Side-chain substitutions in a minibinder against a stress-response A/B barrel protein

The starting design is a helical minibinder of 94 residues, modelled with its first and fourth helices against a stress-response A/B barrel domain-containing protein from Pseudomonadota. All structures and outcomes here are computed predictions, not laboratory measurements.

Target sequence: MLKHIVMWKLKEHAEGADKASNAQKLKVMLDACSALVPGILKFEVALAQPGLEATYDVILYAEFASREVLDAYQEHPDHIKIKPFVGAIREARQCMDYEI

Starting design: SAERRRNLIRLIRQIEELFSDPATRDVFRRVARAVENRDFNAADNIVQAFRAEAERERRERAGGGGEAEMTVDEAMLDFFFSVIMYQLDFFLPQ

In silico complex, binder last:
Amino acid sequence: MLKHIVMWKLKEHAEGADKASNAQKLKVMLDACSALVPGILKFEVALAQPGLEATYDVILYAEFASREVLDAYQEHPDHIKIKPFVGAIREARQCMDYEI
Amino acid sequence: SAERRRNLIRLIRQIEELFSDPATRDVFRRVARAVENRDFNAADNIVQAFRAEAERERRERAGGGGEAEMTVDEAMLDFFFSVIMYQLDFFLPQ
């Protein structure tokens, strides 16, 4: 089982919208990708919440059955379609993949 | 499956909330209602009709010489409809 964690810090303003609007768009776009391929076991997207410490704005936590499933997810045409928007709105990205 | 249908409806409602344009919101509302009623052919027809009209408008904007470049909103709509069509395929006859 492969764990995939990604955090994005967003620009304060991008693509004609503020950070809060773009964070919601990113969340809905990521949620739309939650079942793109067989073998996605968990797919959780959250926004930074008032009252909880967060140095980044959006987090994805996902579990994939194998490395092949992660690769198929990342190469999926619909996943590729979100990359231009994500790139335009993000200020920073952190990622960690690990197997257990 | 009933869970897959419920998840699709939830997604469509979330997408609707991202847009302020009444015509765009109405398309998603109509698609969600069709899915709620298990009328998956109707849902697919609504999506296909909207995409065909959007493509025609882009072609007209380009003057007929090729594809016009998508605006940010058009690209986002294209992405969401692509995903909805993918999910509907699980419910449509082969």
């Amino acid at each position: 089982m492969l764990k995939h964690i990604v955090m994005w810090k967003l620009k304060e303003h991008a693509e004609g919208a503020d950070k809060a609007s773009n964070a919601q768009k990113l969340k809905v776009m990521l949620d739309a990708c939650s079942a793109l391929v067989p073998g996605i076991l968990k797919f959780e997207v959250a926004l930074a919440q008032p009252g909880l410490e967060a140095t980044y704005d959006v987090i994805l936590y996902a579990e994939f059955a194998s490395r092949e499933v992660l690769d198929a997810y990342q190469e999926h045409p619909d996943h590729i379609k979100i990359k231009p928007f994500v790139g335009a709105i993000r200020e920073a990205r952190q990622c960690m993949d690990y197997e257990i | 499956s009933a869970e897959r249908r419920r998840n699709l409806i939830r997604l469509i409602r979330q997408i609707e909330e991202l847009f302020s344009d009444p015509a765009t919101r109405d398309v998603f509302r109509r698609v969600a209602r069709a899915v709620e009623n298990r009328d998956f052919n109707a849902a697919d027809n609504i999506v296909q009709a909207f995409r065909a009209e959007a493509e025609r408008e882009r072609r007209e904007r380009a003057g007929g010489g090729g594809e016009a470049e998508m605006t940010v909103d058009e690209a986002m709509l294209d992405f969401f409809f692509s995903v909805i069509m993918y999910q509907l395929d699980f419910f449509l006859p082969q």

From binder helix 1, L11, Q14 and L18 lie along target Q24, K25, V28 and A32. From helix 4, M76, F79, F80 and V83 cover a surface around target M29 and A32, while D78, S82 and Y86 make polar contacts. Both chains have a D78. Each variant is made from, and compared with, the best design so far, called the parent.

1. Q: Binder F80, in helix 4, rests on target V28 and M29. Would skipping F80K mean missing a better binder? A: No, drop it; predicted binding declines sharply. No reliable pose emerges, probably because a charged lysine is a poor partner for these nonpolar side chains.

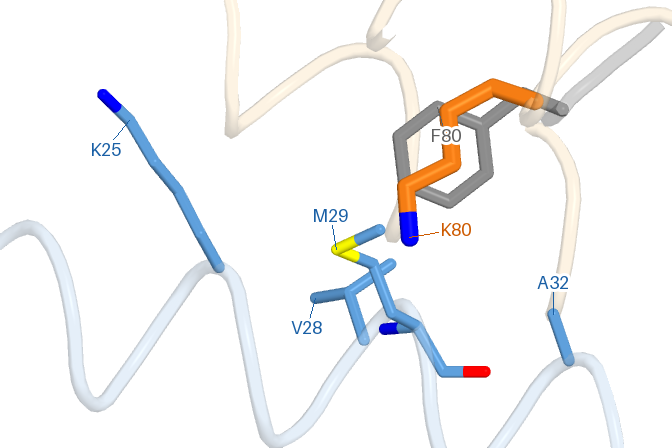
F80K laid onto the parent's pose, with the old side chain gray, the new one orange and target K25, V28, M29 and A32 blue. Only one of the repeated predictions is pictured each time, with dashes for its possible hydrogen bonds; the text follows the consensus of the predictions, so the two can differ.

2. Q: Binder I15, in helix 1, only grazes target V28. Does the binder attach better after I15L? A: No, it is predicted to attach far less well, and its placement becomes uncertain. So slight a contact does not explain this; isoleucine's shape may matter for the binder's own packing.

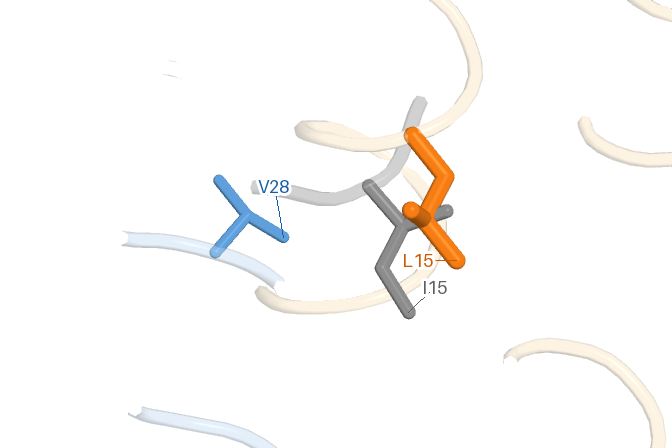
I15L beside target V28.

3. Q: Binder L18, in helix 1, lies against target Q24, K25 and V28, and S82, in helix 4, hydrogen-bonds to target D78 and K81. With L18K and S82T, does binding drop? A: Yes, predicted binding drops, with no dependable pose. Lysine near target K25 may be repelled, or threonine may crowd the polar contacts, but the effects cannot be separated.

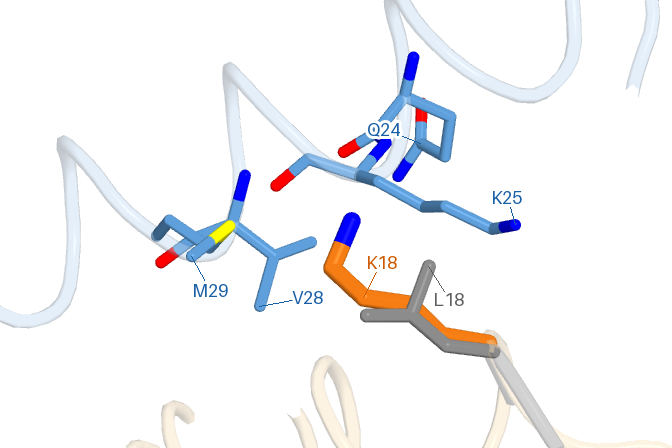
L18K laid onto the parent's pose, with target Q24, K25, V28 and M29.

4. Q: Binder V72, in helix 4, just brushes target E15. Does V72A hurt binding? A: No, it helps in the prediction, and this variant becomes the parent. Alanine touches E15 just as lightly, so the contacts do not explain the gain. Its greater tendency to form a helix may steady helix 4.

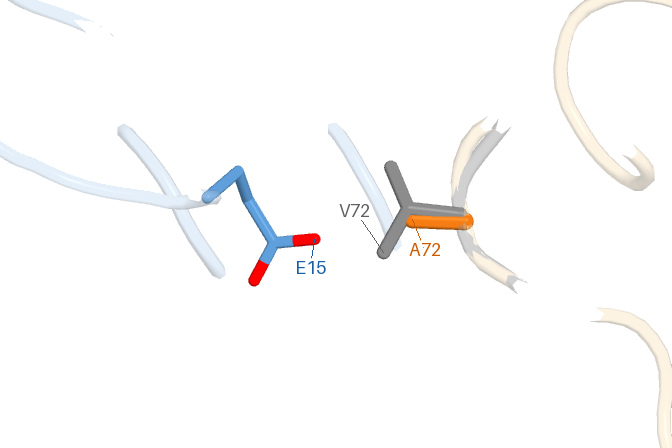
V72A beside target E15.

5. Q: Binder F79, in helix 4, nestles among target M29, A32, C33, D78 and I82. What happens to binding with F79V? A: Predicted binding decreases greatly. The variant finds no convincing pose, which suggests that valine is too short to fill this largely nonpolar pocket.

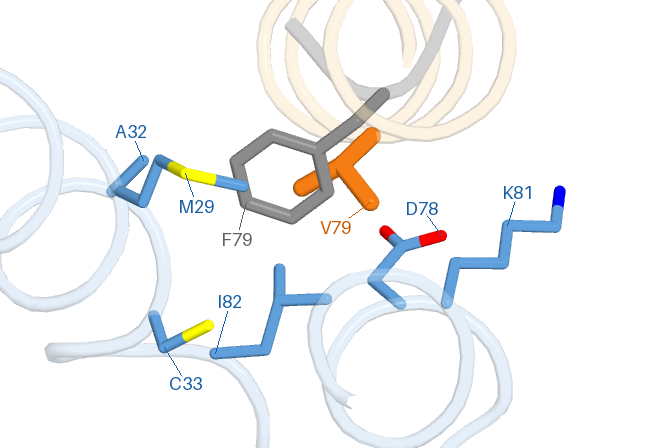
F79V among target M29, A32, C33, D78, K81 and I82.

6. Q: Binder D78, in helix 4, forms a salt bridge with target K81. Would the D78T variant bind more weakly than the parent, or more strongly? A: Far more weakly, by prediction, and without a settled pose. Neutral threonine cannot pair with the lysine's charge, which is the likely cost.

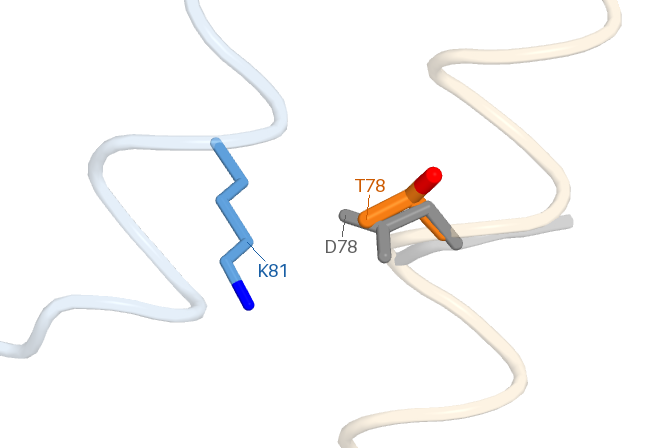
Binder D78T beside target K81.

7. Q: Binder D78 pairs with target K81, and binder F80 covers target V28 and M29. Would passing over D78Y with F80Y mean missing a better binder? A: No, drop the pair; computed binding declines steeply and the pose is unresolved. Removing the charge and bringing a hydroxyl to a nonpolar patch could both hurt, though neither substitution is tested alone.

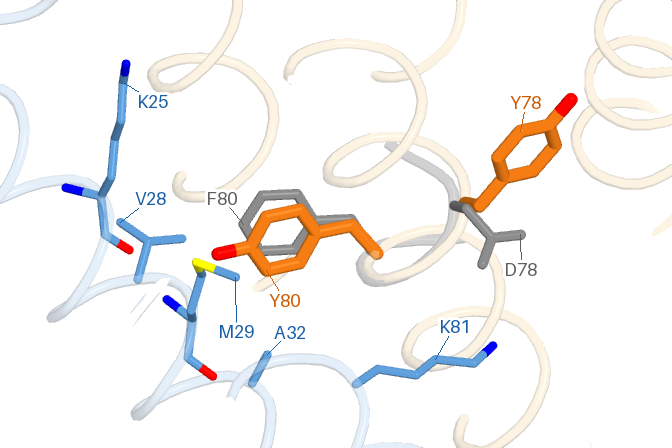
D78Y and F80Y laid onto the parent's pose, with target K25, V28, M29, A32 and K81.

8. Q: Binder L18 meets target Q24, K25 and V28, while binder F79 fills the pocket between target M29 and I82. Does the binder attach better after L18H and F79Y? A: No, it is expected to attach much less well, and it cannot be placed reliably. Both substitutions add polarity where nonpolar side chains sit, so either may be responsible.

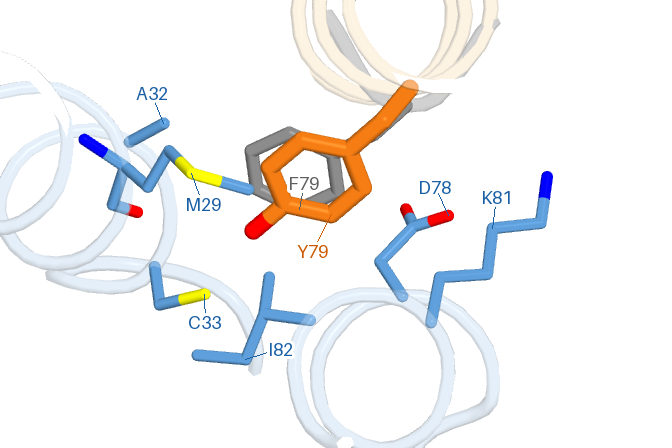
F79Y laid onto the parent's pose, with target M29, A32, C33, D78, K81 and I82.

9. Q: Binder I15 makes only glancing contact with target V28. Does binding drop in the I15H variant? A: Yes, modelled binding drops a long way, leaving no clear pose. Since leucine also fares badly, this position may need isoleucine's particular shape to support the helices.

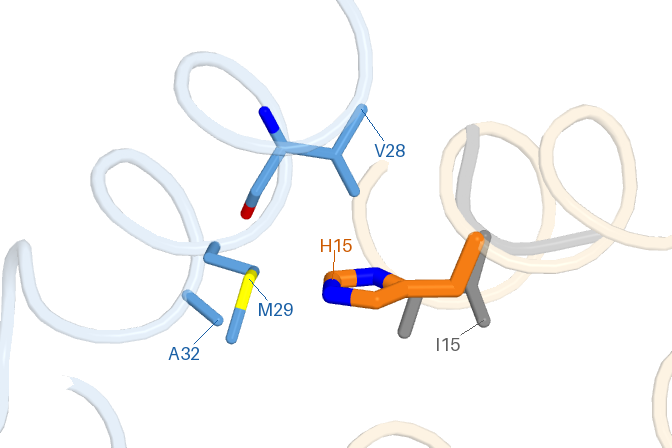
I15H laid onto the parent's pose, near target V28, M29 and A32.

10. Q: The ring of binder F79 reaches target M29, A32, C33, D78 and I82. Does F79A hurt binding? A: Yes, it badly hurts predicted binding, and no trustworthy pose remains. A lone methyl group presumably leaves the pocket even emptier than valine does.

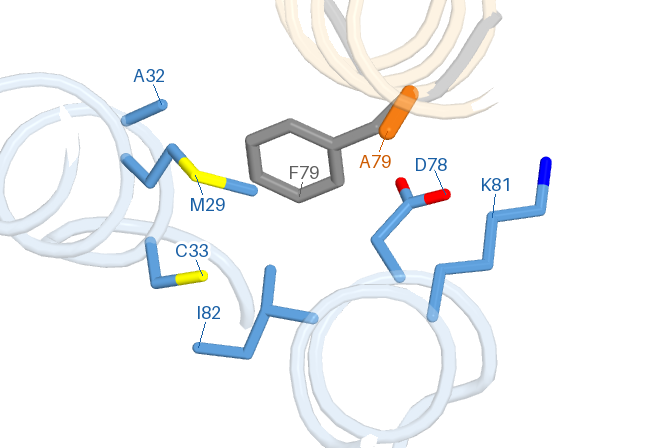
F79A among target M29, A32, C33, D78, K81 and I82.

11. Q: Binder Q14, in helix 1, leans on target V28. What happens to binding if Q14Y is introduced? A: Computed binding decreases sharply, and the placement is uncertain. A bulky, rigid ring may not fit where flexible glutamine lies against the target helix.

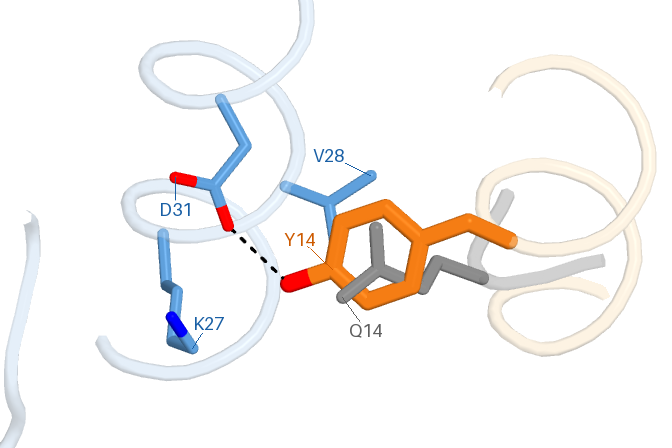
Q14Y near target K27, V28 and D31.

12. Q: Binder I9, in helix 1, has no lasting target contact; Y86, in helix 4, rests on target L36 and hydrogen-bonds to its backbone. Would I9V with Y86R make binding weaker or stronger? A: Stronger, the prediction says, and both pass into the parent. R86 trades L36 for packing against target H76 and a salt bridge with target D78. Binder A72, M76 and F79 gain contact with target E15, M29 and K81 respectively, while binder S82 loses its hydrogen bond to K81. The new charge pair is a plausible reason, but I9V may contribute.

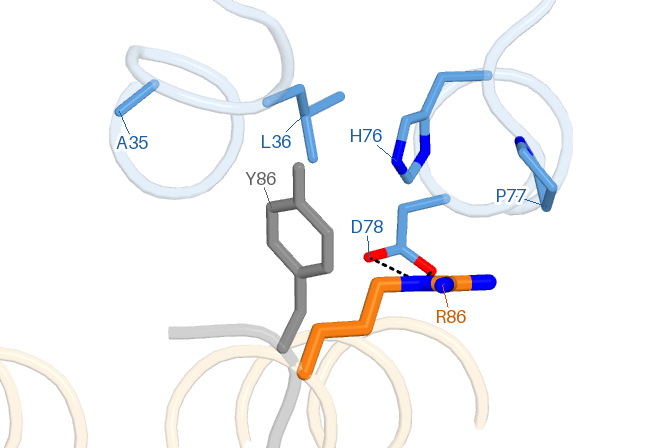
Y86R with target A35, L36, H76, P77 and D78.

13. Q: Binder V83, in helix 4, sits against target D78. Would leaving out V83K mean missing a better binder? A: No, drop it; predicted binding declines greatly. The lysine forms a salt bridge with target D78, touches target A32 and hydrogen-bonds to its backbone. However, binder S82 switches its hydrogen bond from target D78 to K81, and binder R86 leaves target H76. The longer side chain seems to disturb its neighbours.

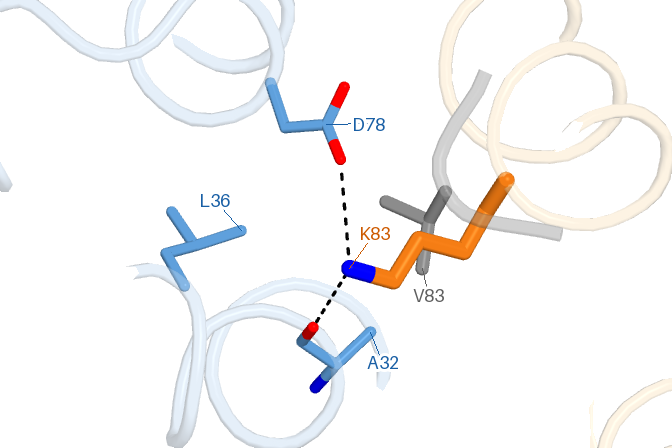
V83K with target A32, L36 and D78.

14. Q: Binder V83 contacts target D78 in the parent. Does the binder attach better after V83Y? A: No, it attaches far less well in the model. Tyrosine lies against target A32, but binder S82 again swaps target D78 for K81 as its hydrogen-bond partner, and R86 again loses target H76. Similar disruption from such different side chains suggests that size is the problem.

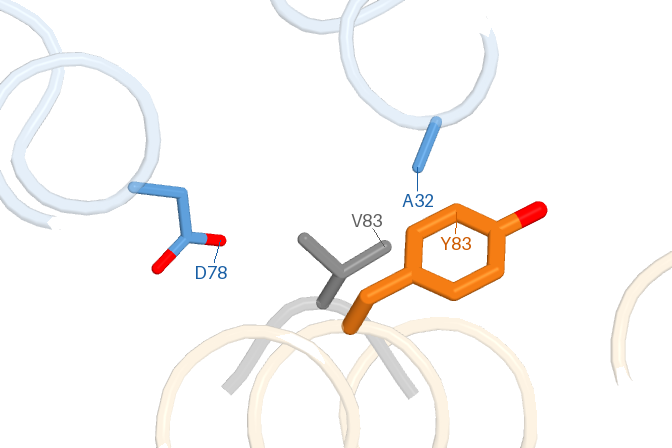
V83Y with target A32 and D78.

15. Q: Binder A75, in helix 4, presses against target P84. Does binding drop with A75Q? A: No, predicted binding climbs, and the substitution is carried forward. Glutamine only skims P84, and binder M76 loses contact with target F85, but binder R51 no longer sits near the like charge of target K81. Reduced repulsion may help, though the contacts offer no firm explanation.

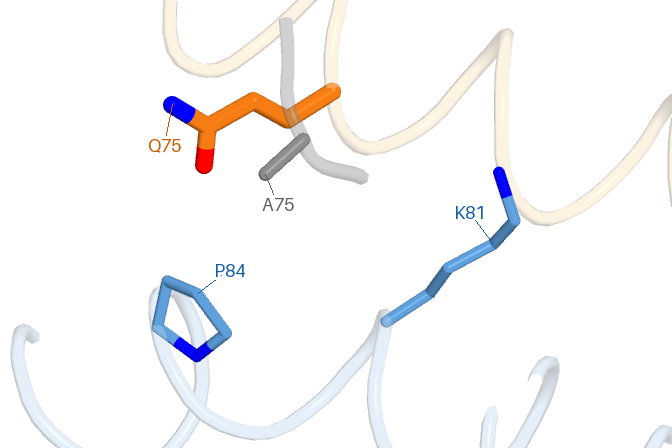
A75Q near target K81 and P84.

16. Q: Binder A72 touches target E15, and binder F79 occupies its pocket, which now includes target K81. Do A72Q and F79I together hurt binding? A: Yes, they hurt computed binding severely, with no credible pose. Earlier variants make the lost ring the likelier cause, but this pair alone cannot establish that.

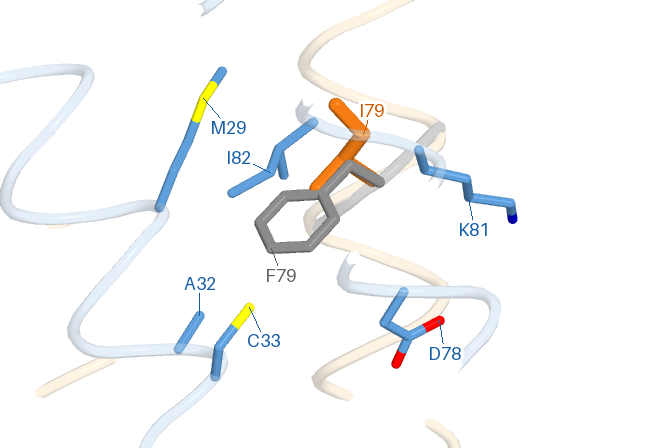
F79I among target M29, A32, C33, D78, K81 and I82.

17. Q: Binder E17, in helix 1, and R33, in helix 2, make no consistent target contact. What happens to binding with E17P and R33Q? A: Predicted binding increases, and both join the parent. Neither new residue engages the target; elsewhere, binder A72 gains target F85 and binder V83 loses a contact with target A32. The cause is unclear, especially as proline usually disrupts helices, but a small shift in the binder's shape is possible.

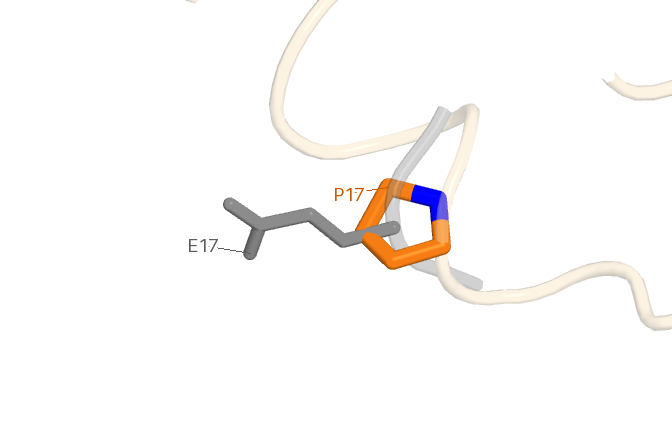
E17P, with no target residue close enough to be drawn.

18. Q: Binder F79 is surrounded by target M29, A32, C33, D78, K81 and I82. Would F79I alone make binding weaker or stronger? A: Much weaker, as modelled, and no reliable pose is found. F79I is therefore damaging even without A72Q. Isoleucine is nonpolar, but its branched shape probably cannot replace a flat ring.

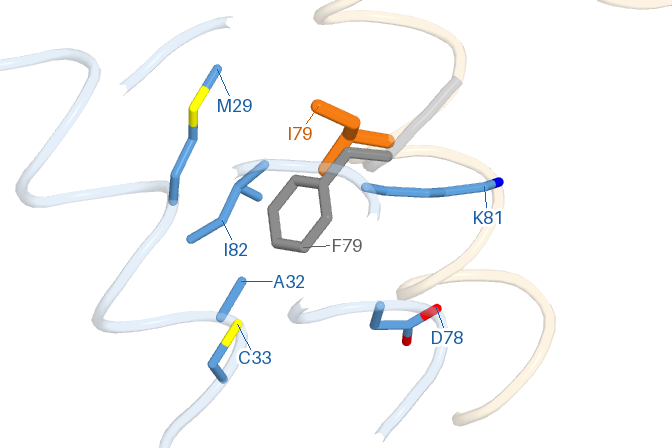
F79I with target M29, A32, C33, D78, K81 and I82.

The best design is variant 17, which carries I9V, E17P, R33Q, V72A, A75Q and Y86R. It is predicted to bind far better than the starting design, and its interface is modelled with confidence.

Final design: SAERRRNLVRLIRQIEPLFSDPATRDVFRRVAQAVENRDFNAADNIVQAFRAEAERERRERAGGGGEAEMTADEQMLDFFFSVIMRQLDFFLPQ

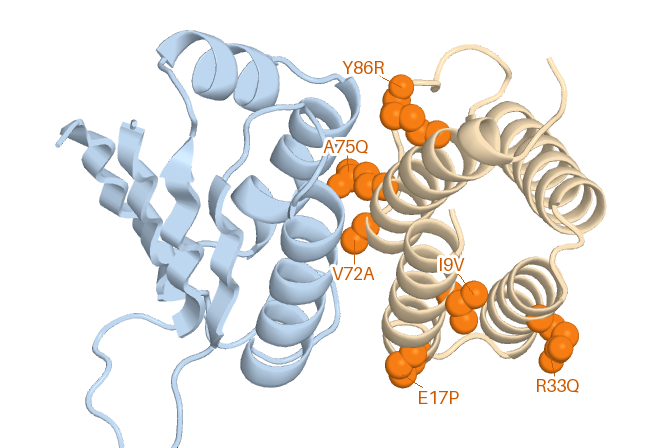
The whole final complex, with the target pale blue, the binder pale orange and the side chains that differ from the start as orange spheres.

What does this target want from a binder? The predictions favor a nonpolar centre, with phenylalanine at binder position 79 in the pocket lined by target M29, A32, C33 and I82. Beside it, binder F80 covers target V28 and M29, and binder M76 meets target K25, M29 and F85. On helix 1, they favor keeping L11, Q14 and L18 against the target helix, along with I15 despite its slight contact.

Around that centre, the predictions favor complementary charges and hydrogen bonds: binder D78 opposite target K81, and binder S82 and R86 opposite target D78, although R86 is only tested together with I9V. They also prefer alanine to valine at binder position 72, glutamine to alanine at 75, and a compact valine at 83. They argue against replacing the ring at 79 with a smaller side chain, putting lysine at 80, removing the charge at 78, or adding bulk at 14 or 83, even when the larger residue makes new contacts of its own.